# Exploring a nanobody interface on a DUF4913 protein

The surface this nanobody covers is built from two helical stretches and the loops around them. Alanines and larger hydrophobic side chains give it an oily middle, while glutamates and aspartates offer hydrogen bonds along the edges. It belongs to a DUF4913 domain-containing protein from Actinomycetes.

Target sequence: MTNQLAHFEPFPEPPALILEYIAARSAEDSVVDGPAPWDLGALSPELIQPMPAWLDSVCRWLNRTYAWQPQDVIPPCWTKHEGLGYEIAALAFARTDAFADAGSVVIWHEQYDRFVARMNRVLGKAGDECRVGRHEDRPARFQLAAWPAQAPGGDEEPLLTERVEETAG

Starting nanobody (VHH): EVQLVESGGGLVQAGGSLRLSCAASGFIFSVSLMGWYRQAPGKQRVVVASITNQGSTSYPDSVKGRFTISRDNAKNTVYLQMNSLKPEDTAVYYCAKISFYGGSGVGHWGQGTQVTVSS

Backbone model:
């Protein structure tokens, strides 16, 4: 009789370079001046280099393990949605560490569930195309008009609709 | 209640070998990332080997090829095989669970085991 639980796939391990970086950060103060590895925008080119392949394997693992409905699927273009990239990195590092703390696995599942909800808000209807491999960009519409691009140098340019509306092309 | 007990240190001639052991309790060992660290007199504690729960390993260049970390999940034990020892390897050696949550390496340390390499 086969073990009914033997089919579960292990979580993808971080690359050796990232493991070394994490281990060094776990020592006392000798190397703490580097950024947290989940802070993707702060990583050096050397540290970021292995991250896309690993995090892509994490996304595929999450989809095979947890995606019960189409809207639960993380799209293959996740790297083109910066908020998803940061959240996926956070989930991956938290999952890697969660097993060593008896309570952290339950909390991790709650955070994963909330991530799925936020992912669907970010993707909206474009998510259906992204999930089938047809990436669609979704810029934050509410920021397009609320943040002036740059305060003009005093009295250089009109601040009114001429600057905003004259670009009808 | 994390407890880590290192053993296997001693005095050895340069070029010799030692095998360190670390008995772990108070956490779920089989799913934890584990590391060996060392602290020479007057210096900070630094990592010399790390191993994932699935057996993947990493080493800094200073010991790569000479040190080998391994684990036995049935015995909740992590090992460090040290070959071709040099006087510079003289230090107190510690094992530890590797954690991302603190970010600063704060953890539980045992008493360590002294390794002394004479020339």
């Amino acid at each position: 009789m086969t073990n009914q639980l033997a089919h579960f796939e292990p979580f993808p391990e971080p690359p050796a370079l990232i493991l070394e970086y994490i281990a060094a950060r776990s020592a006392e103060d000798s190397v703490v001046d580097g950024p947290a590895p989940w802070d993707l925008g702060a990583l050096s080119p050397e540290l970021i280099q292995p991250m896309p392949a690993w995090l892509d394997s994490v996304c595929r693992w999450l989809n095979r393990t947890y995606a019960w409905q189409p809207q639960d699927v993380i799209p293959p273009c996740w790297t083109k949605h910066e908020g998803l990239g940061y959240e996926i990195a956070a989930l991956a590092f938290a999952r890697t560490d969660a097993f060593a703390d008896a309570g952290s696995v339950v909390i991790w599942h709650e955070q994963y569930d909330r991530f799925v909800a936020r992912m669907n808000r970010v993707l909206g209807k474009a998510g259906d195309e992204c999930r089938v491999g047809r990436h669609e960009d979704r810029p934050a519409r509410f920021q397009l008009a609320a943040w002036p691009a740059q305060a003009p140098g005093g009295d250089e340019e009109p601040l009114l609709t001429e600057r905003v509306e004259e670009t009808a092309g | 209640e994390v407890q880590l007990v290192e053993s296997g240190g001693g005095l050895v001639q340069a070029g010799g070998s030692l095998r360190l052991s670390c008995a772990a309790s108070g956490f779920i060992f089989s799913v934890s990332l584990m590391g060996w660290y060392r602290q020479a007199p007057g210096k900070q504690r630094v990592v010399v080997a790390s191993i994932t729960n699935q057996g993947s390993t990493s080493y800094p260049d200073s010991v790569k090829g000479r040190f080998t970390i391994s684990r036995d999940n049935a015995k909740n034990t992590v090992y460090l095989q040290m070959n071709s020892l040099k006087p510079e390897d003289t230090a107190v050696y510690y094992c530890a669970k590797i954690s991302f949550y603190g970010g600063s390496g704060v953890g539980h340390w045992g008493q360590g085991t002294q390794v002394t390499v004479s020339s």

Each candidate adds mutations to the best design so far and is compared with it. All structures and binding effects here come from computation rather than measurement. Numbering runs sequentially along each chain, without an antibody scheme, and CDR1 to CDR3 are the binder's variable loops.

## Q54R, F100Y and G105R

In CDR2, Gln54 hydrogen-bonds to target Phe11 and Glu13. In CDR3, Phe100 rests against target Ile22, Phe93, Thr96 and Asp97, while Gly105 skims Arg25 through Ala27. For these mutations, predicted binding is far lower. No reliable bound structure emerges, so contacts cannot identify the cause.

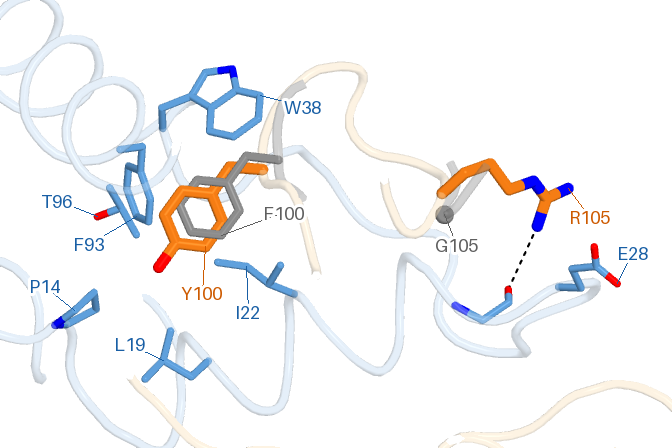
F100Y and G105R near target Ile22, Glu28 and Phe93, with old side chains gray, new ones orange and target residues blue. Here and below, any dashes link polar atoms that lie close in one sampled model; a bond that most other predictions lack is treated as absent in the text.

## V31L, S56R and S99H

Val31 in CDR1 grazes target Phe99 and Ala100. Ser56 in CDR2 hydrogen-bonds to target Glu13, and Ser99 in CDR3 to target Ser26 and Asp97. In the model, this trio appears to have essentially no effect on binding, and it is not kept.

Leu31 now meets target Phe99 and Arg56 forms a salt bridge with target Glu13, but His99 gives up the Asp97 bond. Gains and losses may cancel.

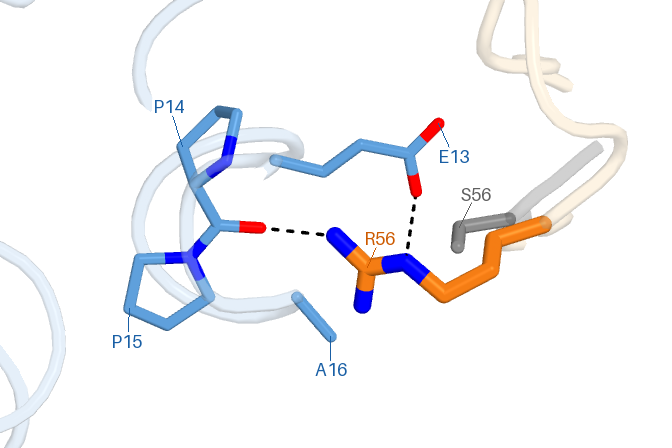
S56R beside target Glu13, Pro14, Pro15 and Ala16.

## N53Y, F100W and S104K

The binder's Asn53 brushes target Glu13, Phe100 sits against both helices, and Ser104 lightly contacts target Arg25 through Glu28. With these larger side chains, the nanobody is expected to bind less tightly. Crowding is possible, but its placement is too uncertain to tell.

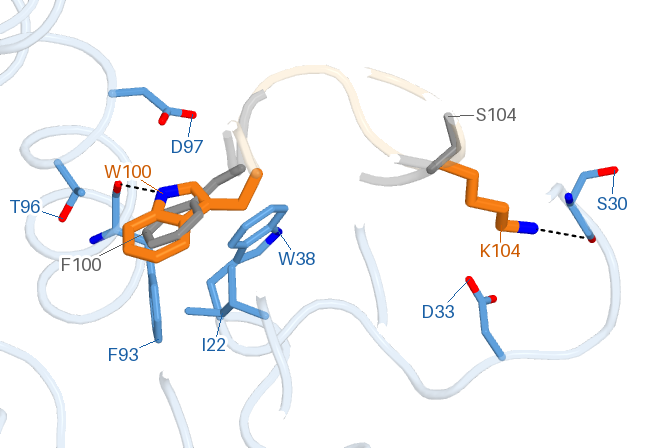
F100W and S104K with target Ile22, Asp33, Trp38 and Phe93.

## F27Y, T52N and Q54F

Phe27 in CDR1 has no lasting target contact. In CDR2, Thr52 and Gln54 both hydrogen-bond to target Glu13, and Gln54 also bonds to the Phe11 backbone. Applied to this binder, the mutations are predicted to be detrimental. Phenylalanine cannot make glutamine's side-chain hydrogen bonds, though without a dependable structure that explanation remains a guess.

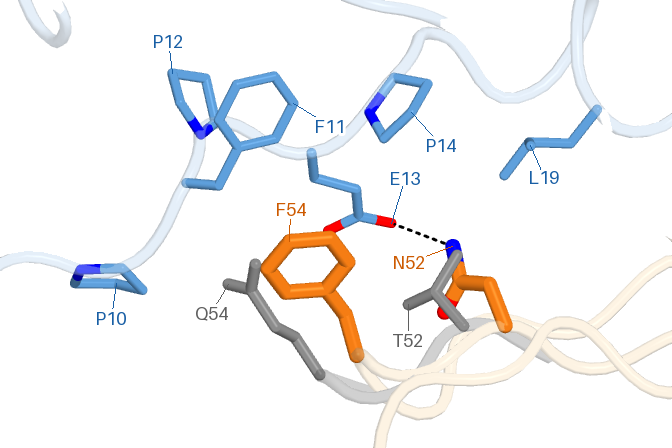
Q54F and T52N near target Phe11, Glu13 and Leu19.

## T52S

The binder's Thr52 hydrogen-bonds to target Glu13 and leans on Glu13 and Leu19. Serine has the same hydroxyl without the methyl group. For T52S, computed binding is higher, making this the best design so far.

Ser52 keeps the Glu13 bond. Binder Phe100 now reaches target Leu19, and Ile28 reaches target Ala100, although binder Gln54 and Ser99 lose backbone hydrogen bonds. Removing the methyl may let the loops settle more comfortably.

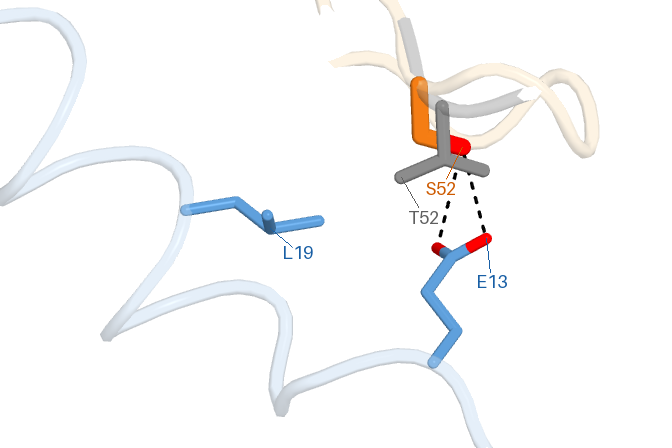
T52S beside target Glu13 and Leu19.

## V31I

The binder's Val31 now rests on target Ala100, and isoleucine lengthens it by a carbon. V31I appears to impair modelled binding, so valine stays. Ile31 touches the same alanine, and the contacts do not explain the drop.

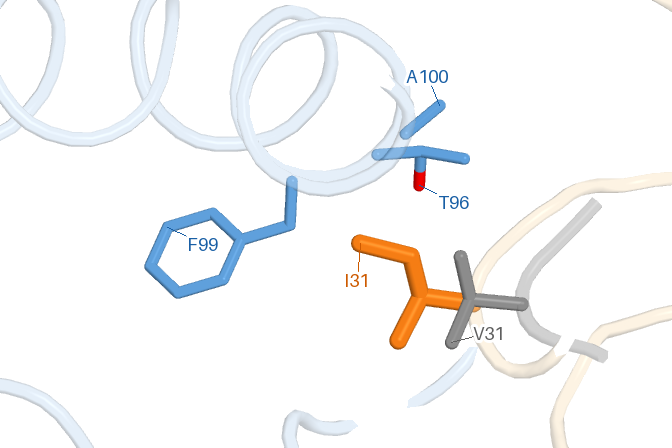
V31I with target Thr96, Phe99 and Ala100.

## S52D and I98F

Binder Ser52 bonds to target Glu13, while Ile98 in CDR3 lies against target Ile22 and Ala23. With this pair, the nanobody is predicted to bind far less tightly, and it finds no convincing position on the target. Aspartate could repel Glu13, or phenylalanine could crowd the helix, but the two effects cannot be separated.

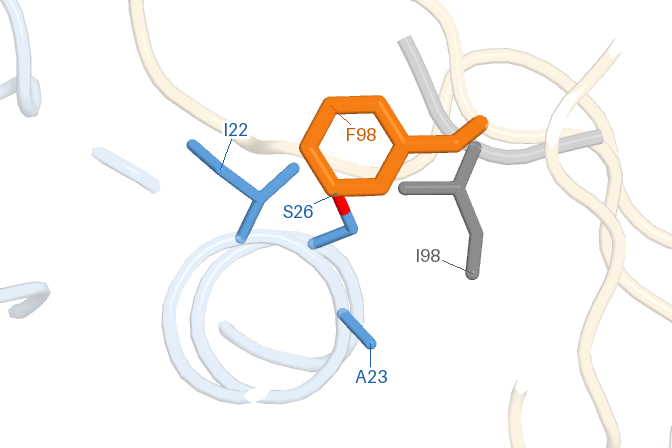
I98F laid onto the earlier design's pose, beside target Ile22, Ala23 and Ser26.

## I28V and F100Y

Binder Ile28 contacts target Ala100. Phe100 nestles among target Pro14, Leu19, Ile22, Phe93 and Thr96, with its backbone bonded to Asp97. Together, these mutations are predicted to be roughly neutral for binding, and neither is carried forward.

Val28 still reaches Ala100. Tyr100 retains the Leu19 and Thr96 contacts and the Asp97 bond, which may be enough to make its added hydroxyl tolerable.

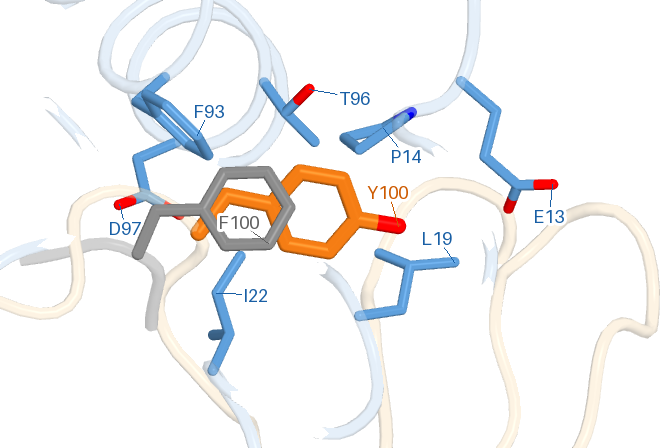
F100Y among target Leu19, Ile22, Phe93, Thr96 and Asp97.

## S56T and G107N

Binder Ser56 hydrogen-bonds to target Glu13, while Gly107 in CDR3 has no consistent partner. For this pair, predicted binding is higher, and both mutations are kept.

Thr56 preserves the bond and adds packing against target Ala16 and Leu19, plausibly through its methyl group. Asn107 bonds to the backbone of target Ser26. Either or both could account for the gain.

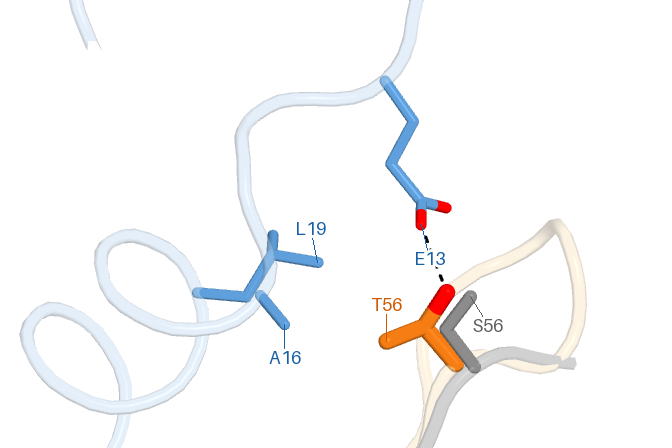
S56T beside target Glu13, Ala16 and Leu19.

## S32A, S52V and G103F

Ser32 in CDR1 only just reaches target Ala100, Ser52 bonds to target Glu13, and Gly103 in CDR3 makes no stable contact. This combination appears to impair computed binding severely.

Ala32 has no regular partner, Val52 presses against target Glu13, Pro14 and Leu19, and Phe103 meets target Arg25. However, the hydrogen bond from position 52 is gone, and binder Thr56 and Phe100 lose Leu19. Replacing a carboxylate's polar partner with hydrocarbon may cost more than the new packing returns, although valine is not tested alone.

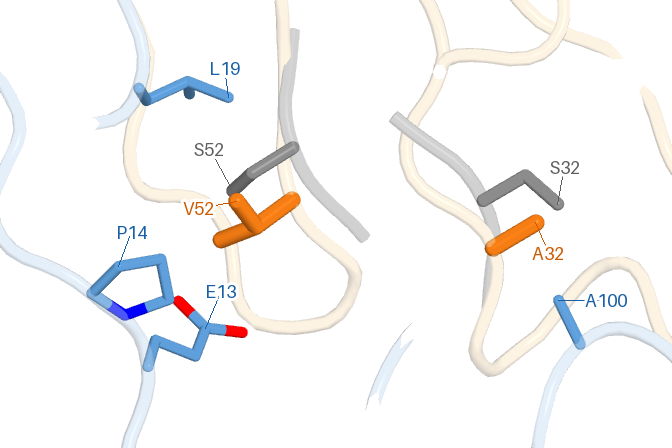
S52V and S32A with target Glu13, Pro14, Leu19 and Ala100.

## S58Y, F100L and G102Y

Ser58 in CDR2 touches target Glu20. In CDR3, Phe100 occupies the hydrophobic patch and Gly102 has no steady partner. With these mutations, the nanobody is expected to bind more tightly, and it becomes the best design so far.

Tyr58 still contacts Glu20. Leu100 sits against target Ile22 and Thr96 and keeps its backbone bond to Asp97. Tyr102 adds packing and its own backbone bond to that aspartate, while binder Tyr101 gains target Ala90. A fuller grip around Asp97 may help, but this candidate cannot apportion the credit.

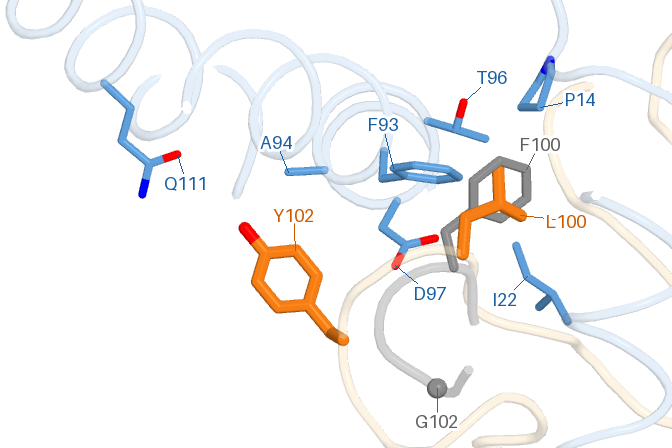
F100L and G102Y near target Ile22, Phe93, Thr96 and Asp97.

## S32F and S52M

Two binder serines grow large and hydrophobic: Ser32, at the fringe of target Ala100, and Ser52, bonded to target Glu13. The pair is predicted to be strongly detrimental to binding. No trustworthy complex results, so added bulk and the missing hydroxyl at 52 are only suspects.

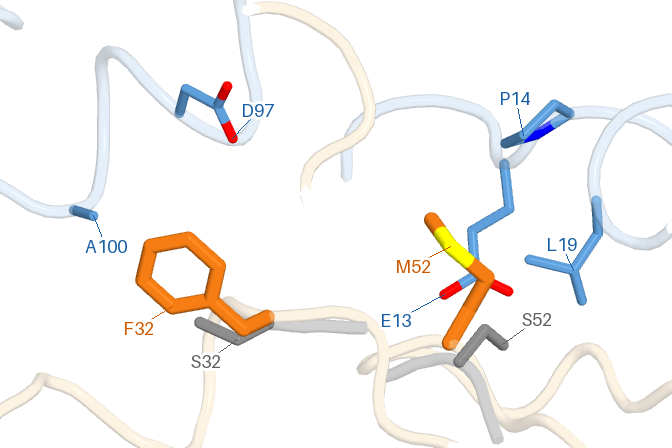
S52M and S32F with target Glu13, Leu19, Asp97 and Ala100.

## S52Y and N53S

Binder Ser52 hydrogen-bonds to target Glu13, which neighboring Asn53 merely grazes. For these mutations, modelled binding is lower.

Tyr52 lies across target Glu13, Pro14 and Leu19 without the hydrogen bond, and Ser53 remains peripheral. New contacts elsewhere, including a salt bridge from binder Arg45 to target Glu28, apparently fail to offset losing serine's fit.

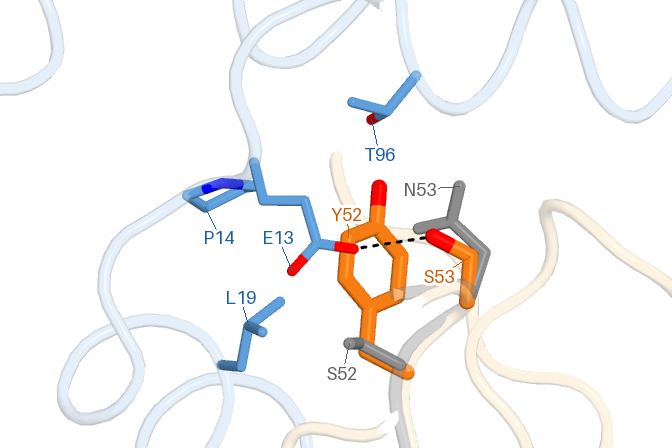
S52Y and N53S beside target Glu13, Pro14 and Leu19.

## S32A and S104P

Both binder serines make only glancing contact, Ser32 with target Ala100 and Ser104 with target Arg25 and Ser26. The pair appears to improve predicted binding, and both mutations are carried forward.

Pro104 tucks against target Ile22, Arg25, Ala36, Pro37 and Trp38, and its backbone bonds to Arg25. Its ring supplies nonpolar surface and may stiffen CDR3. Since Ala32 makes no lasting contact, proline is the likelier contributor, though it is not tested alone.

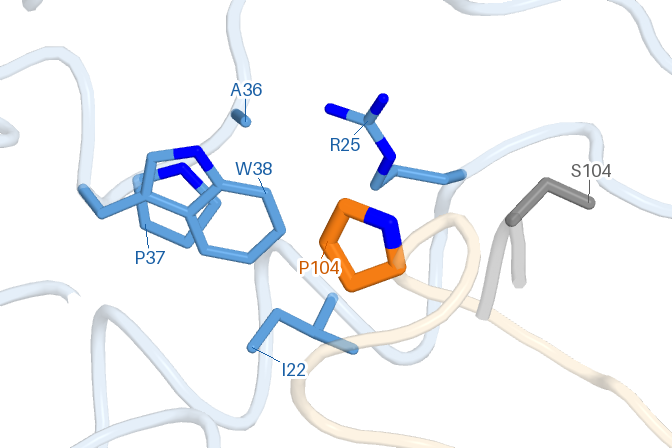
S104P among target Ile22, Arg25, Ala36, Pro37 and Trp38.

## L100F

Binder Leu100 now contacts target Pro14, Leu19, Ile22, Phe93 and Thr96, and this mutation restores the original phenylalanine. With L100F, the nanobody is predicted to bind less tightly, so leucine stays.

Phe100 touches the same residues, but binder Tyr102 loses its hold on target Asp97 and Pro104 loses target Ile22. The larger ring seems to fit at its neighbors' expense.

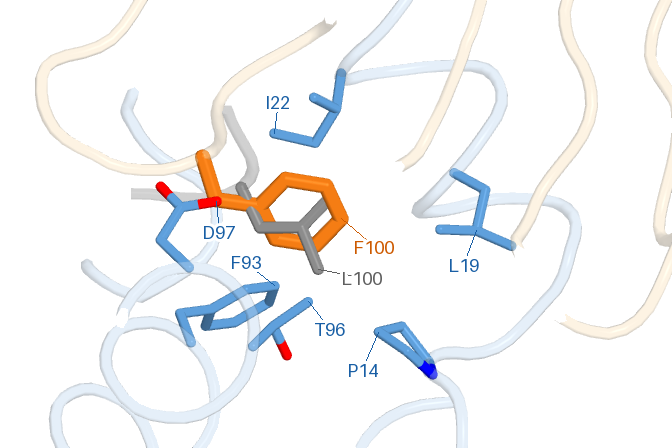
L100F among target Pro14, Leu19, Ile22, Phe93, Thr96 and Asp97.

## The resulting design

The best design overall carries S32A, T52S, S56T, S58Y, F100L, G102Y, S104P and G107N. Its predicted binding is far better than the starting nanobody's, and its interface is modelled with confidence.

Final sequence: EVQLVESGGGLVQAGGSLRLSCAASGFIFSVALMGWYRQAPGKQRVVVASISNQGTTYYPDSVKGRFTISRDNAKNTVYLQMNSLKPEDTAVYYCAKISLYYGPGVNHWGQGTQVTVSS

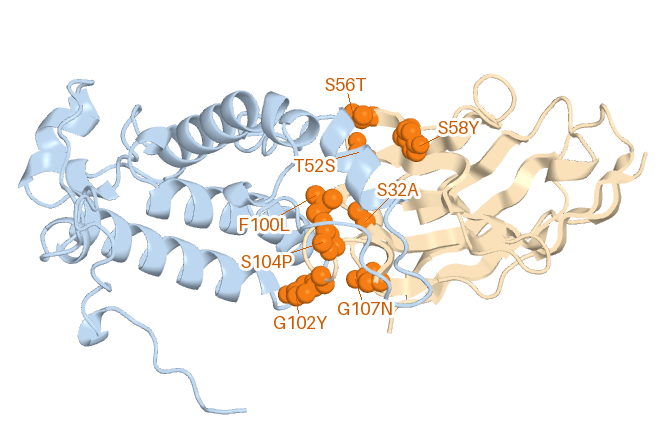
The whole final complex, with the target pale blue, the binder pale orange and side chains that differ from the start as orange spheres.

## What this target wants from a binder

Around target Glu13, the predictions favor small hydroxyl-bearing side chains in CDR2: serine at 52 and threonine at 56. Position 52 looks especially selective. Serine beats threonine directly, and every candidate with asparagine, aspartate, valine, methionine or tyrosine there fares worse, although each carries other mutations too.

On the hydrophobic patch around target Leu19, Ile22 and Phe93, they favor a compact leucine at binder position 100, at least alongside Tyr102 and Pro104. The backbone of binder residues 100 to 102 and the side chain of Ser99 hold target Asp97, while Pro104 extends the packing toward target Trp38. Framework residues Tyr37 and Val47 meet target Ala23, and CDR1's Ile28 and Val31 cover target Ala100.

The predictions argue against bulk or negative charge at binder position 52, isoleucine at 31, and a ring at 100 that disturbs its neighbors. They favor added packing that leaves the hydrogen bonds to target Glu13 and Asp97 in place.